# Tuning a minibinder against a Streptomyces DsbA family protein

The target was a DsbA family protein from Streptomyces indiaensis, or possibly one domain of it: MSDSSSDRSTAPAPAPALEVWCDLQCPDCRTALDDLRALRARYGERLEVRLRHFPLEKNKHAFAAAQAAEEAWEQGRGWPYVEALLGRVEELGRRGEPFLVELARELDLDAEEFDTALIDGRHILFVDADQAEGKAIGVTGTPTYVIGGERLDGGKSQEGLRERIEGIADRLLAGQQEH

The starting design was a minibinder of 74 residues: MDERERWKEAYAAFNRELKRRVEELGIPLPKALGSYGKQKERFKAALEELLERLKARSDDEDLIARFEDYIAAF

This is the structural model for those sequences.
């Protein structure tokens, strides 16, 4: 009777993921963008970079901003929208939720669909589930990074943070090459 | 596509259908549904109010049952 053990050794493992837990009204998450760009450039498809929503209660417009980001993802422009929003985070604080729709218009997104999406609740459960998971794994501030099961606080110490993330990513990728 | 993406697609299609039917029936929306960024509990309560308005104007049992299922997810 033939042994099928060799079939298990040929399946590729999924790419490791770097999750960044962000509040989109938080200026510290703006700082994270440079590191995320550098990590995406270095690893390409070998490291999946995911935005995870963690709207903080103190940031009154953050839950709406997270929903707006999900609508931008639905329209295929998630990262451009998030980058533009975080680059103008003071305007969100000052102008409120109407700014989210105007930003979509400035980026040539479907602003009418954006306006509808912020009202009809289509993204509420996605954002709520992210927030609940963040709480369950111990996220208390933003940005917070998770990679390889390790949680790294970005708001307290950002010196050497990218190098630490790269070290973890490199170890995970090396482990995948062993099978 | 992960389960969260599939869930969003299914809910997007239902939301479009619901919006169309609410407009066809001339149902006024609860004021709470006209504001951005509602948290889950407030949104659920507003949907329950809309469901009661729909039931008052329609006997479409399939739509009502699907709307009840939609609300239950929140």
């Amino acid at each position: 009777m033939s042994d099928s053990s060799s079939d298990r050794s040929t399946a590729p493992a999924p790419a490791p993921a770097l999750e960044v837990w962000c509040d989109l009204q938080c200026p510290d998450c703006r700082t994270a963008l440079d590191d995320l760009r550098a990590l995406r450039a270095r690893y390409g498809e070998r490291l999946e970079v995911r935005l995870r929503h963690f709207p903080l209660e103190k940031n009154k417009h953050a839950f709406a901003a997270a929903q707006a980001a999900e609508e931008a993802w639905e329209q295929g422009r998630g990262w451009p929208y998030v980058e533009a929003l975080l680059g103008r985070v003071e305007e969100l604080g000052r102008r409120g939720e109407p700014f989210l729709v105007e930003l979509a218009r400035e980026l040539d997104l479907d602003a009418e669909e954006f306006d509808t999406a912020l009202i009809d609740g289509r993204h509420i459960l996605f954002v709520d589930a992210d927030q609940a998971e963040g709480k369950a794994i111990g996220v208390t501030g933003t940005p917070t990074y998770v990679i390889g099961g390790e949680r790294l606080d970005g708001g307290k110490s950002q010196e050497g943070l990218r190098e630490r993330i790269e070290g973890i990513a490199d170890r995970l990728l090396a482990g995948q090459q062993e099978h | 596509m992960d389960e969260r993406e599939r869930w969003k697609e299914a809910y997007a299609a239902f939301n479009r259908e619901l919006k169309r039917r609410v407009e066809e029936l001339g149902i006024p929306l609860p004021k709470a549904l006209g504001s951005y960024g509602k948290q889950k509990e407030r949104f659920k309560a507003a949907l329950e109010e809309l469901l009661e308005r729909l039931k008052a104007r329609s006997d479409d049992e399939d739509l009502i049952a699907r709307f009840e299922d939609y609300i239950a997810a929140f």

The site was largely helical. It centred on the target stretch from Leu118 to Asp130, where the hydrophobic Ile124, Leu125 and Phe126 lay among charged residues such as Asp120, Arg122 and Asp128. The binder met this surface with its first two helices, the loop between them and its C-terminal end.

All structures and binding outcomes described here were computational predictions, and none was measured in an experiment. Each mutant was made from the best design so far, called the current lead, and compared with it.

## 1. Gln39Tyr

The Gln39Tyr mutant came out behind the starting design in the prediction. Gln39, in the binder's second helix, had rested against target Phe63. Tyrosine can pair well with another aromatic ring, but this mutant could not be placed reliably on the target. The ring may have been too bulky for the space.

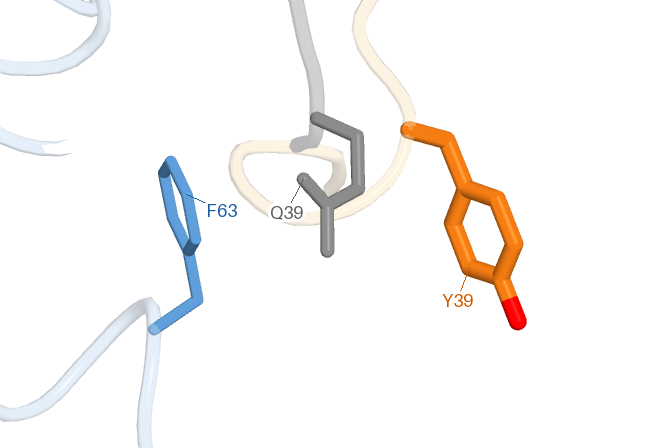
Gln39Tyr beside target Phe63, with the old side chain in gray, the new one in orange and the target residue in blue. In every panel, a dashed line is a polar contact in that particular model; the discussion ignores those that don't recur across predictions.

## 2. Gln39Leu

Gln39Leu also came out behind in the prediction. Leucine offered target Phe63 a hydrophobic partner close to glutamine in size, yet no dependable complex emerged. Bulk alone was therefore unlikely to explain both losses, and the polar amide of glutamine may have mattered.

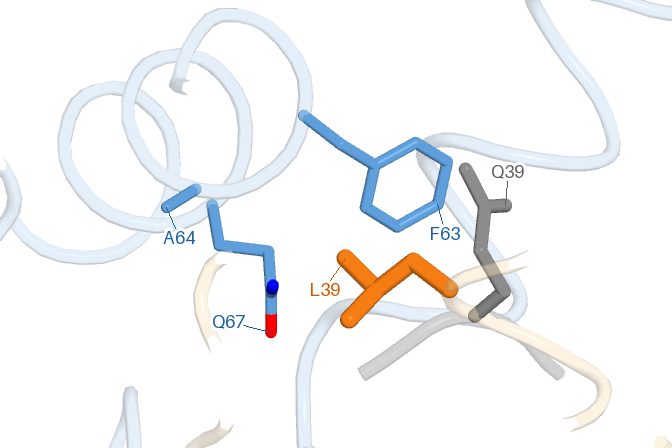
Gln39Leu with target Phe63, Ala64 and Gln67.

## 3. Asn15Gly

The prediction put Asn15Gly behind the current lead. Asn15, in the binder's first helix, had only grazed target Asp120 and Arg122, but with glycine there the binding mode became uncertain. Glycine's flexibility tends to destabilize helices, which may have cost more than those light contacts.

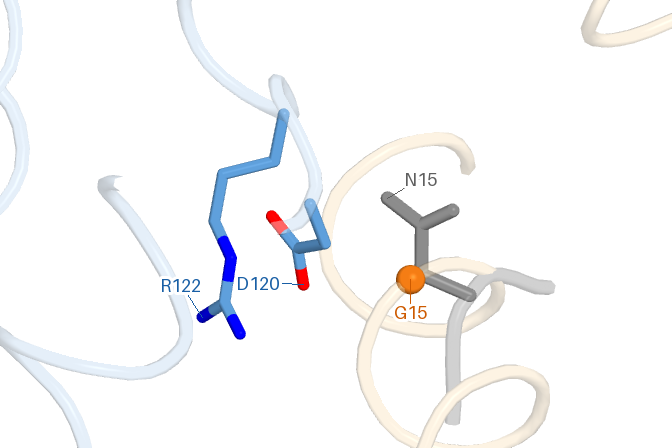
Asn15Gly near target Asp120 and Arg122.

## 4. Phe43Ile

With Phe43Ile, the design fell behind in the prediction. The ring of Phe43, in the binder's second helix, had lain across target Asp120, Gly121 and Ile124, whereas the mutant had no well-defined placement. Isoleucine is shorter and branches near the backbone, so it probably could not cover the same surface.

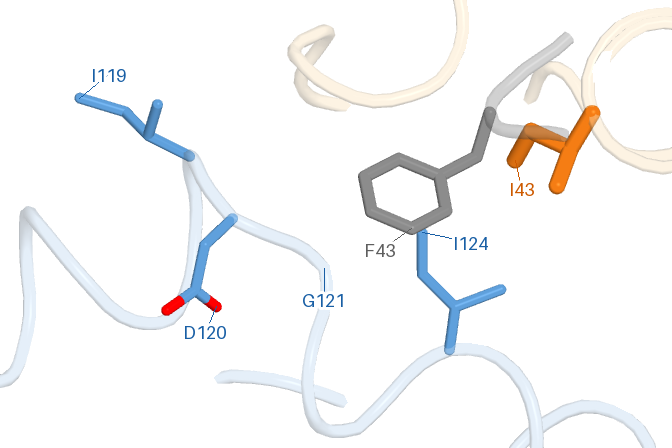
Phe43Ile with target Ile119, Asp120, Gly121 and Ile124.

## 5. Arg4Leu/Tyr70Phe

The double mutant Arg4Leu/Tyr70Phe finished behind in the prediction. Arg4, in the binder's first helix, had formed a salt bridge with target Asp130 and leaned on Phe126, although it lay near the target's positive Arg52. Binder Tyr70, in the third helix, had no consistent contact.

The mutant gave no trustworthy complex. Losing the salt bridge plausibly outweighed any relief from repulsion, but the effects of the two mutations could not be separated.

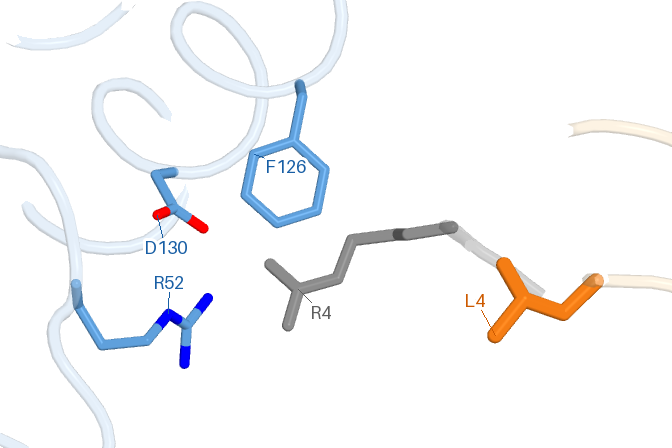
Arg4Leu, overlaid on the earlier design's pose, with target Arg52, Phe126 and Asp130.

## 6. Ser35Asn/Ala73Gly

Ser35Asn/Ala73Gly came out behind in the prediction. Ser35, in the binder's loop, had brushed target Leu118 and Ile119, while Ala73, in its third helix, had just reached target Leu125. The mutant's position on the target was unresolved. An altered loop or a helix loosened by glycine could have been responsible, and the contacts did not say which.

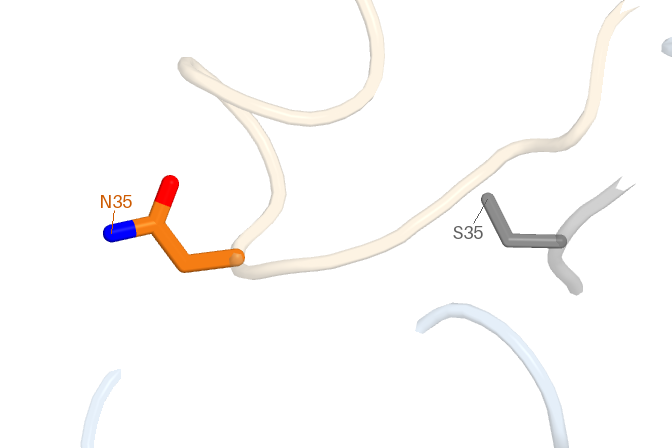
Ser35Asn, overlaid on the earlier design's pose, with no target residue near enough to draw.

## 7. Lys19Asp

Lys19Asp left the design behind the current lead in the prediction. Lys19, in the binder's first helix, had made only glancing contact with target Thr116, and the mutant did not dock convincingly. Aspartate is a poor helix former, and its negative charge may also have been unwelcome near target Asp120.

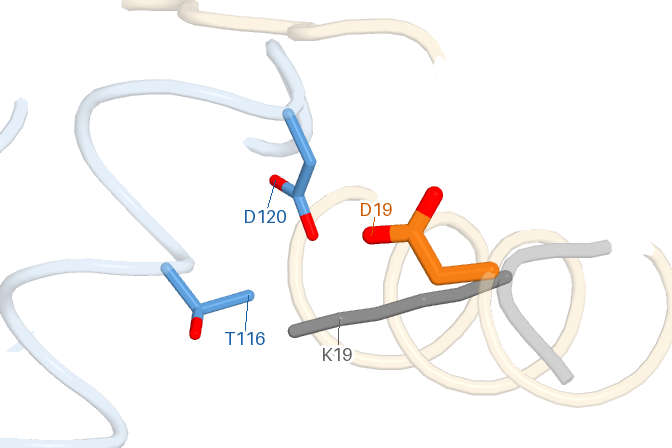
Lys19Asp, overlaid on the earlier design's pose, with target Thr116 and Asp120.

## 8. Glu5Asp/Tyr70Phe

In the prediction, Glu5Asp/Tyr70Phe came out behind. Glu5, in the binder's first helix, had sat near the similarly charged target Glu74, and aspartate shortened the side chain without removing that charge. No reliable complex was available to show new contacts. Tyr70Phe had now appeared in two losing mutants, but never alone, so its share remained unknown.

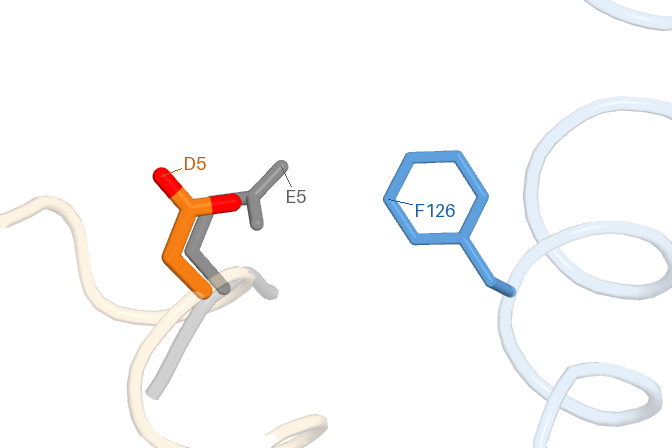
Glu5Asp, overlaid on the earlier design's pose, with target Phe126.

## 9. Glu5Arg

Glu5Arg came out ahead in the prediction and became the current lead. Where the binder's glutamate had faced target Glu74, arginine formed a salt bridge with target Glu70 and lay against Trp73 and Phe126. Elsewhere, binder Tyr36 gained contact with target Val101, and binder Lys40 with target Ile124.

Arginine probably suited this acidic, aromatic patch because it replaced repulsion with attraction and offered a long side chain to the neighbouring rings.

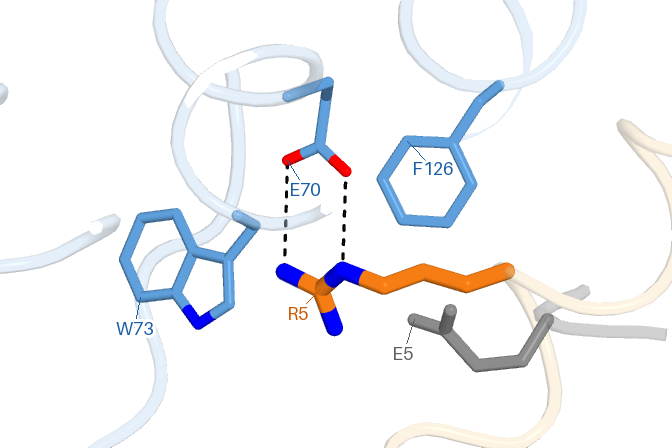
Glu5Arg with target Glu70, Trp73 and Phe126.

## 10. Tyr36Arg

The prediction placed Tyr36Arg behind the new lead. From the binder's loop, Tyr36 had touched target Glu97, Pro98, Val101, Leu118 and Ile119 and hydrogen-bonded to Asp115. With arginine, the binder had no clear docking position. Although acidic partners were nearby, a flexible, charged side chain apparently could not replace a ring on this partly hydrophobic surface.

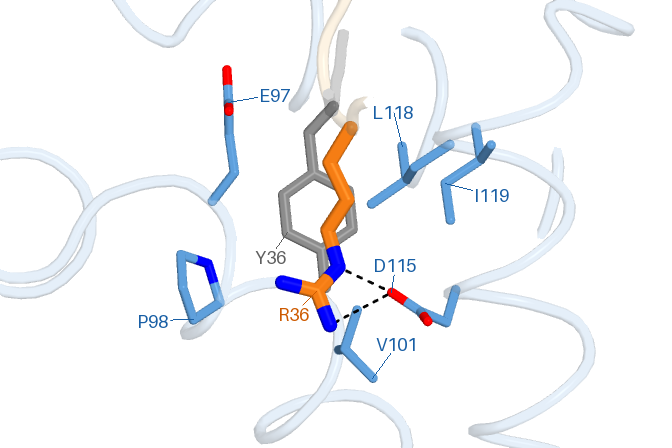
Tyr36Arg with target Glu97, Pro98, Val101, Asp115, Leu118 and Ile119.

## 11. Leu29Phe

Leu29Phe came out far ahead in the prediction and was carried forward with Glu5Arg. Leu29, in the binder's loop, had made no lasting contact, whereas phenylalanine settled against target Asp120, and the binder shifted on the target.

Binder Lys8 now pressed against target Glu70 and hydrogen-bonded to its backbone, and binder Asn15 met target Arg122. Binder Tyr36 left target Glu97, Pro98 and Val101. The large gain probably reflected this reseating as well as the ring's own contact.

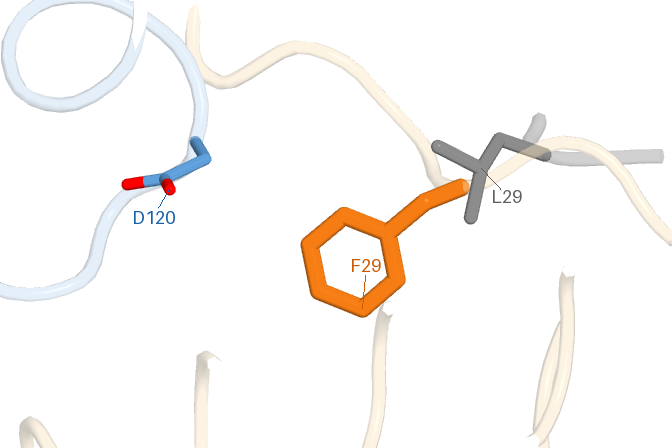
Leu29Phe beside target Asp120, with the old binder overlaid on the new pose.

## 12. Ala73Phe/Phe74Leu

Ala73Phe/Phe74Leu fell far behind in the prediction. Both of these C-terminal binder positions still touched target Leu125, but Leu74 lacked the contact that Phe74 had made with target Ile124, and Phe73 gained no new partner. Moving the ring one position earlier may have uncovered part of the hydrophobic patch or crowded it, though neither mutation was tested alone.

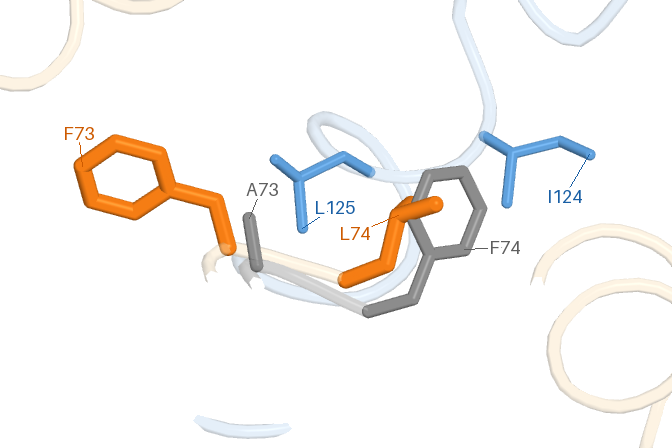
Ala73Phe/Phe74Leu with target Ile124 and Leu125.

## 13. Trp7Lys/Ala12Thr

With Trp7Lys/Ala12Thr, the design moved ahead in the prediction, and both mutations joined the current lead. In the binder's first helix, Trp7 had contacted target Leu125, Phe126 and Ala129, while Lys7 had no stable partner. Ala12 had only skimmed target Arg122 and His123, while Thr12 rested against Arg122. Binder Arg4 also gained a hydrogen bond to the backbone of target Leu51, and binder Arg16 lost its packing against Arg122.

The contacts did not readily explain a gain that came with giving up the tryptophan, and neither mutation could be credited separately.

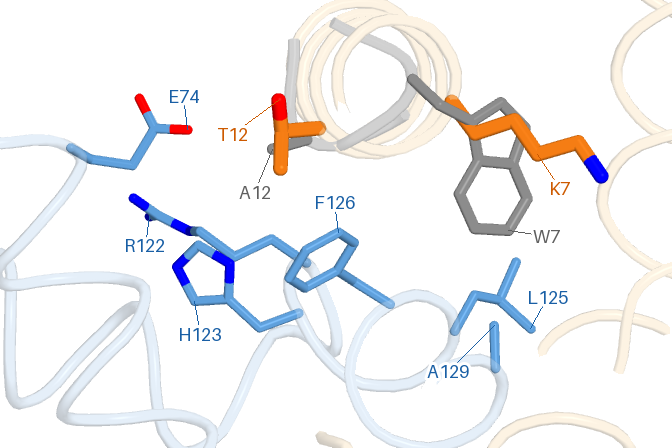
Trp7Lys/Ala12Thr with target Glu74, Arg122, His123, Leu125, Phe126 and Ala129.

## 14. Tyr36Arg

Made again on the updated lead, Tyr36Arg came out about level in the prediction and was not kept. By now binder Tyr36 lay against target Glu57 and Phe63 and hydrogen-bonded to Gln131. Arginine instead bonded to the backbone of Glu57 and touched target Lys60. Binder Lys19 gained a salt bridge with target Asp120, and binder Arg16 regained its packing against target Arg122.

These exchanges seemed to cancel. A mutation that had lost earlier was thus tolerated once the residue faced different surroundings.

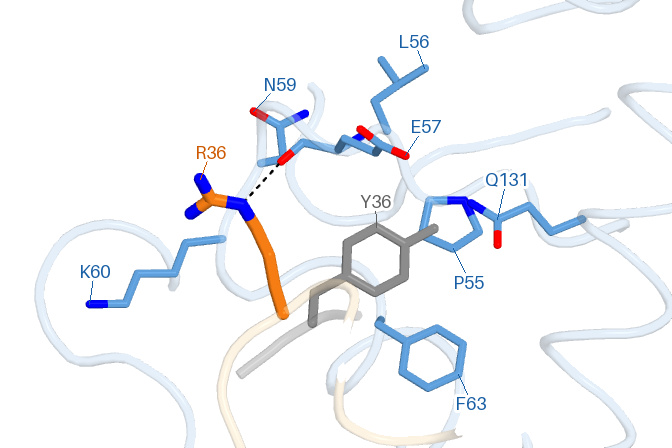
Tyr36Arg among target residues including Glu57, Lys60, Phe63 and Gln131.

## 15. Met1Val

Met1Val roughly tied with the current lead in the prediction, so methionine stayed. At the binder's N-terminus, Met1 had lightly touched target Glu48 and Arg50, and valine brushed only Arg50. Binder Lys8 gained contact with target Glu74, and binder Arg16 no longer sat close to the like charge of target Arg122, without evident benefit. Position 1 appeared too peripheral to matter much.

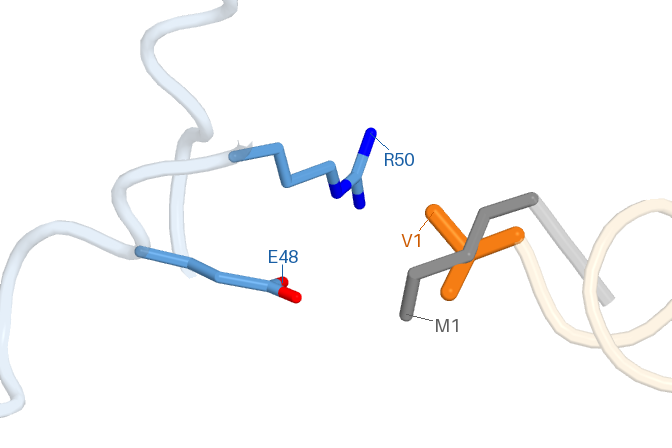
Met1Val near target Glu48 and Arg50.

## 16. Gln39Ile/Phe43Ile

Gln39Ile/Phe43Ile came out far behind in the prediction. In the current lead, binder Gln39 hydrogen-bonded to target Gln67 and the backbone of Leu118. Ile39 touched target Phe63 and Ile124, but its side chain could form neither bond. Binder Ile43 kept contact with Ile124 but lost target Asp120 and Gly121, and binder Lys40 lost Ile124.

Both mutations plausibly contributed, since Phe43Ile and other replacements of Gln39 had each lost alone in the starting design.

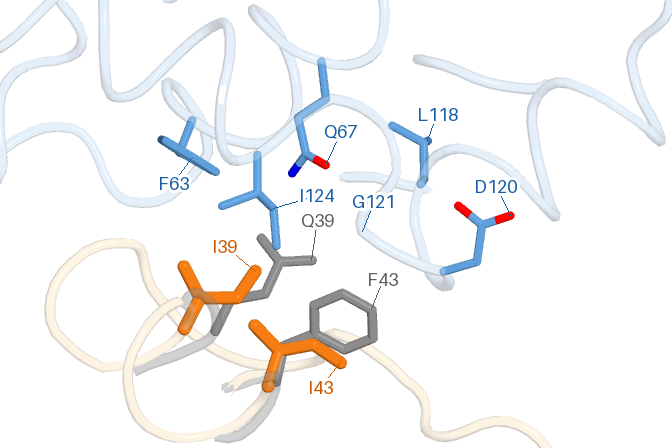
Gln39Ile/Phe43Ile with target Phe63, Gln67, Leu118, Asp120, Gly121 and Ile124.

## The final design

The best design carried Glu5Arg/Trp7Lys/Ala12Thr/Leu29Phe. It came out far ahead of the starting design in the prediction, with a confidently modelled interface.

Its sequence was: MDERRRKKEAYTAFNRELKRRVEELGIPFPKALGSYGKQKERFKAALEELLERLKARSDDEDLIARFEDYIAAF

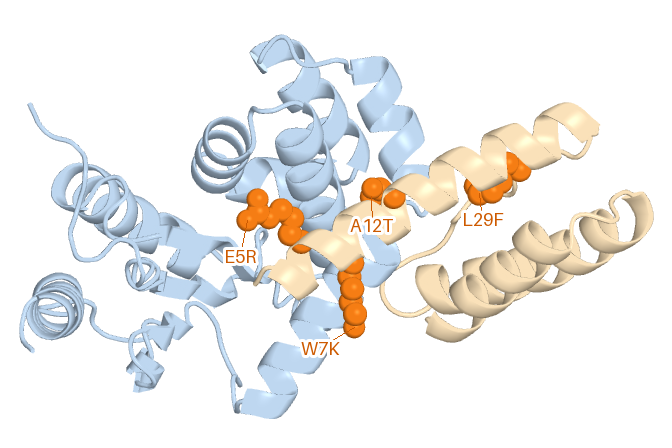
The final complex, with the target in pale blue, the binder in pale orange and the side chains that differ from the start as orange spheres.

## What this target wants from a binder

The predictions favored aromatic cover for the centre of the site. Binder Phe29 lay on target Asp120, Phe43 spanned target Asp120, Gly121 and Ile124, and Phe74 covered target Ile124 and Leu125. Binder Tyr11, Tyr70 and the small Ala73 also gathered around Leu125.

Around that centre, they favored positive side chains facing the target's acids: binder Arg4 with Asp130, Lys8 with Glu70, and Lys40 with Asp128. Arginine was preferred to glutamate at binder position 5, although its own contacts did not persist in the final interface. Amides supplied hydrogen bonds, from binder Gln39 to target Gln67 and the Leu118 backbone, and from binder Asn15 to the backbone of target Asp120.

The predictions disfavored hydrophobic or aromatic replacements for binder Gln39, isoleucine at 43, glycine at 15, aspartate at 19, and moving the terminal ring from 74 to 73. Position 1 tolerated valine, and Trp7 could give way to lysine alongside Ala12Thr. Position 36 accepted arginine only in the later lead, so a mutation's predicted effect is worth checking again whenever the binder shifts.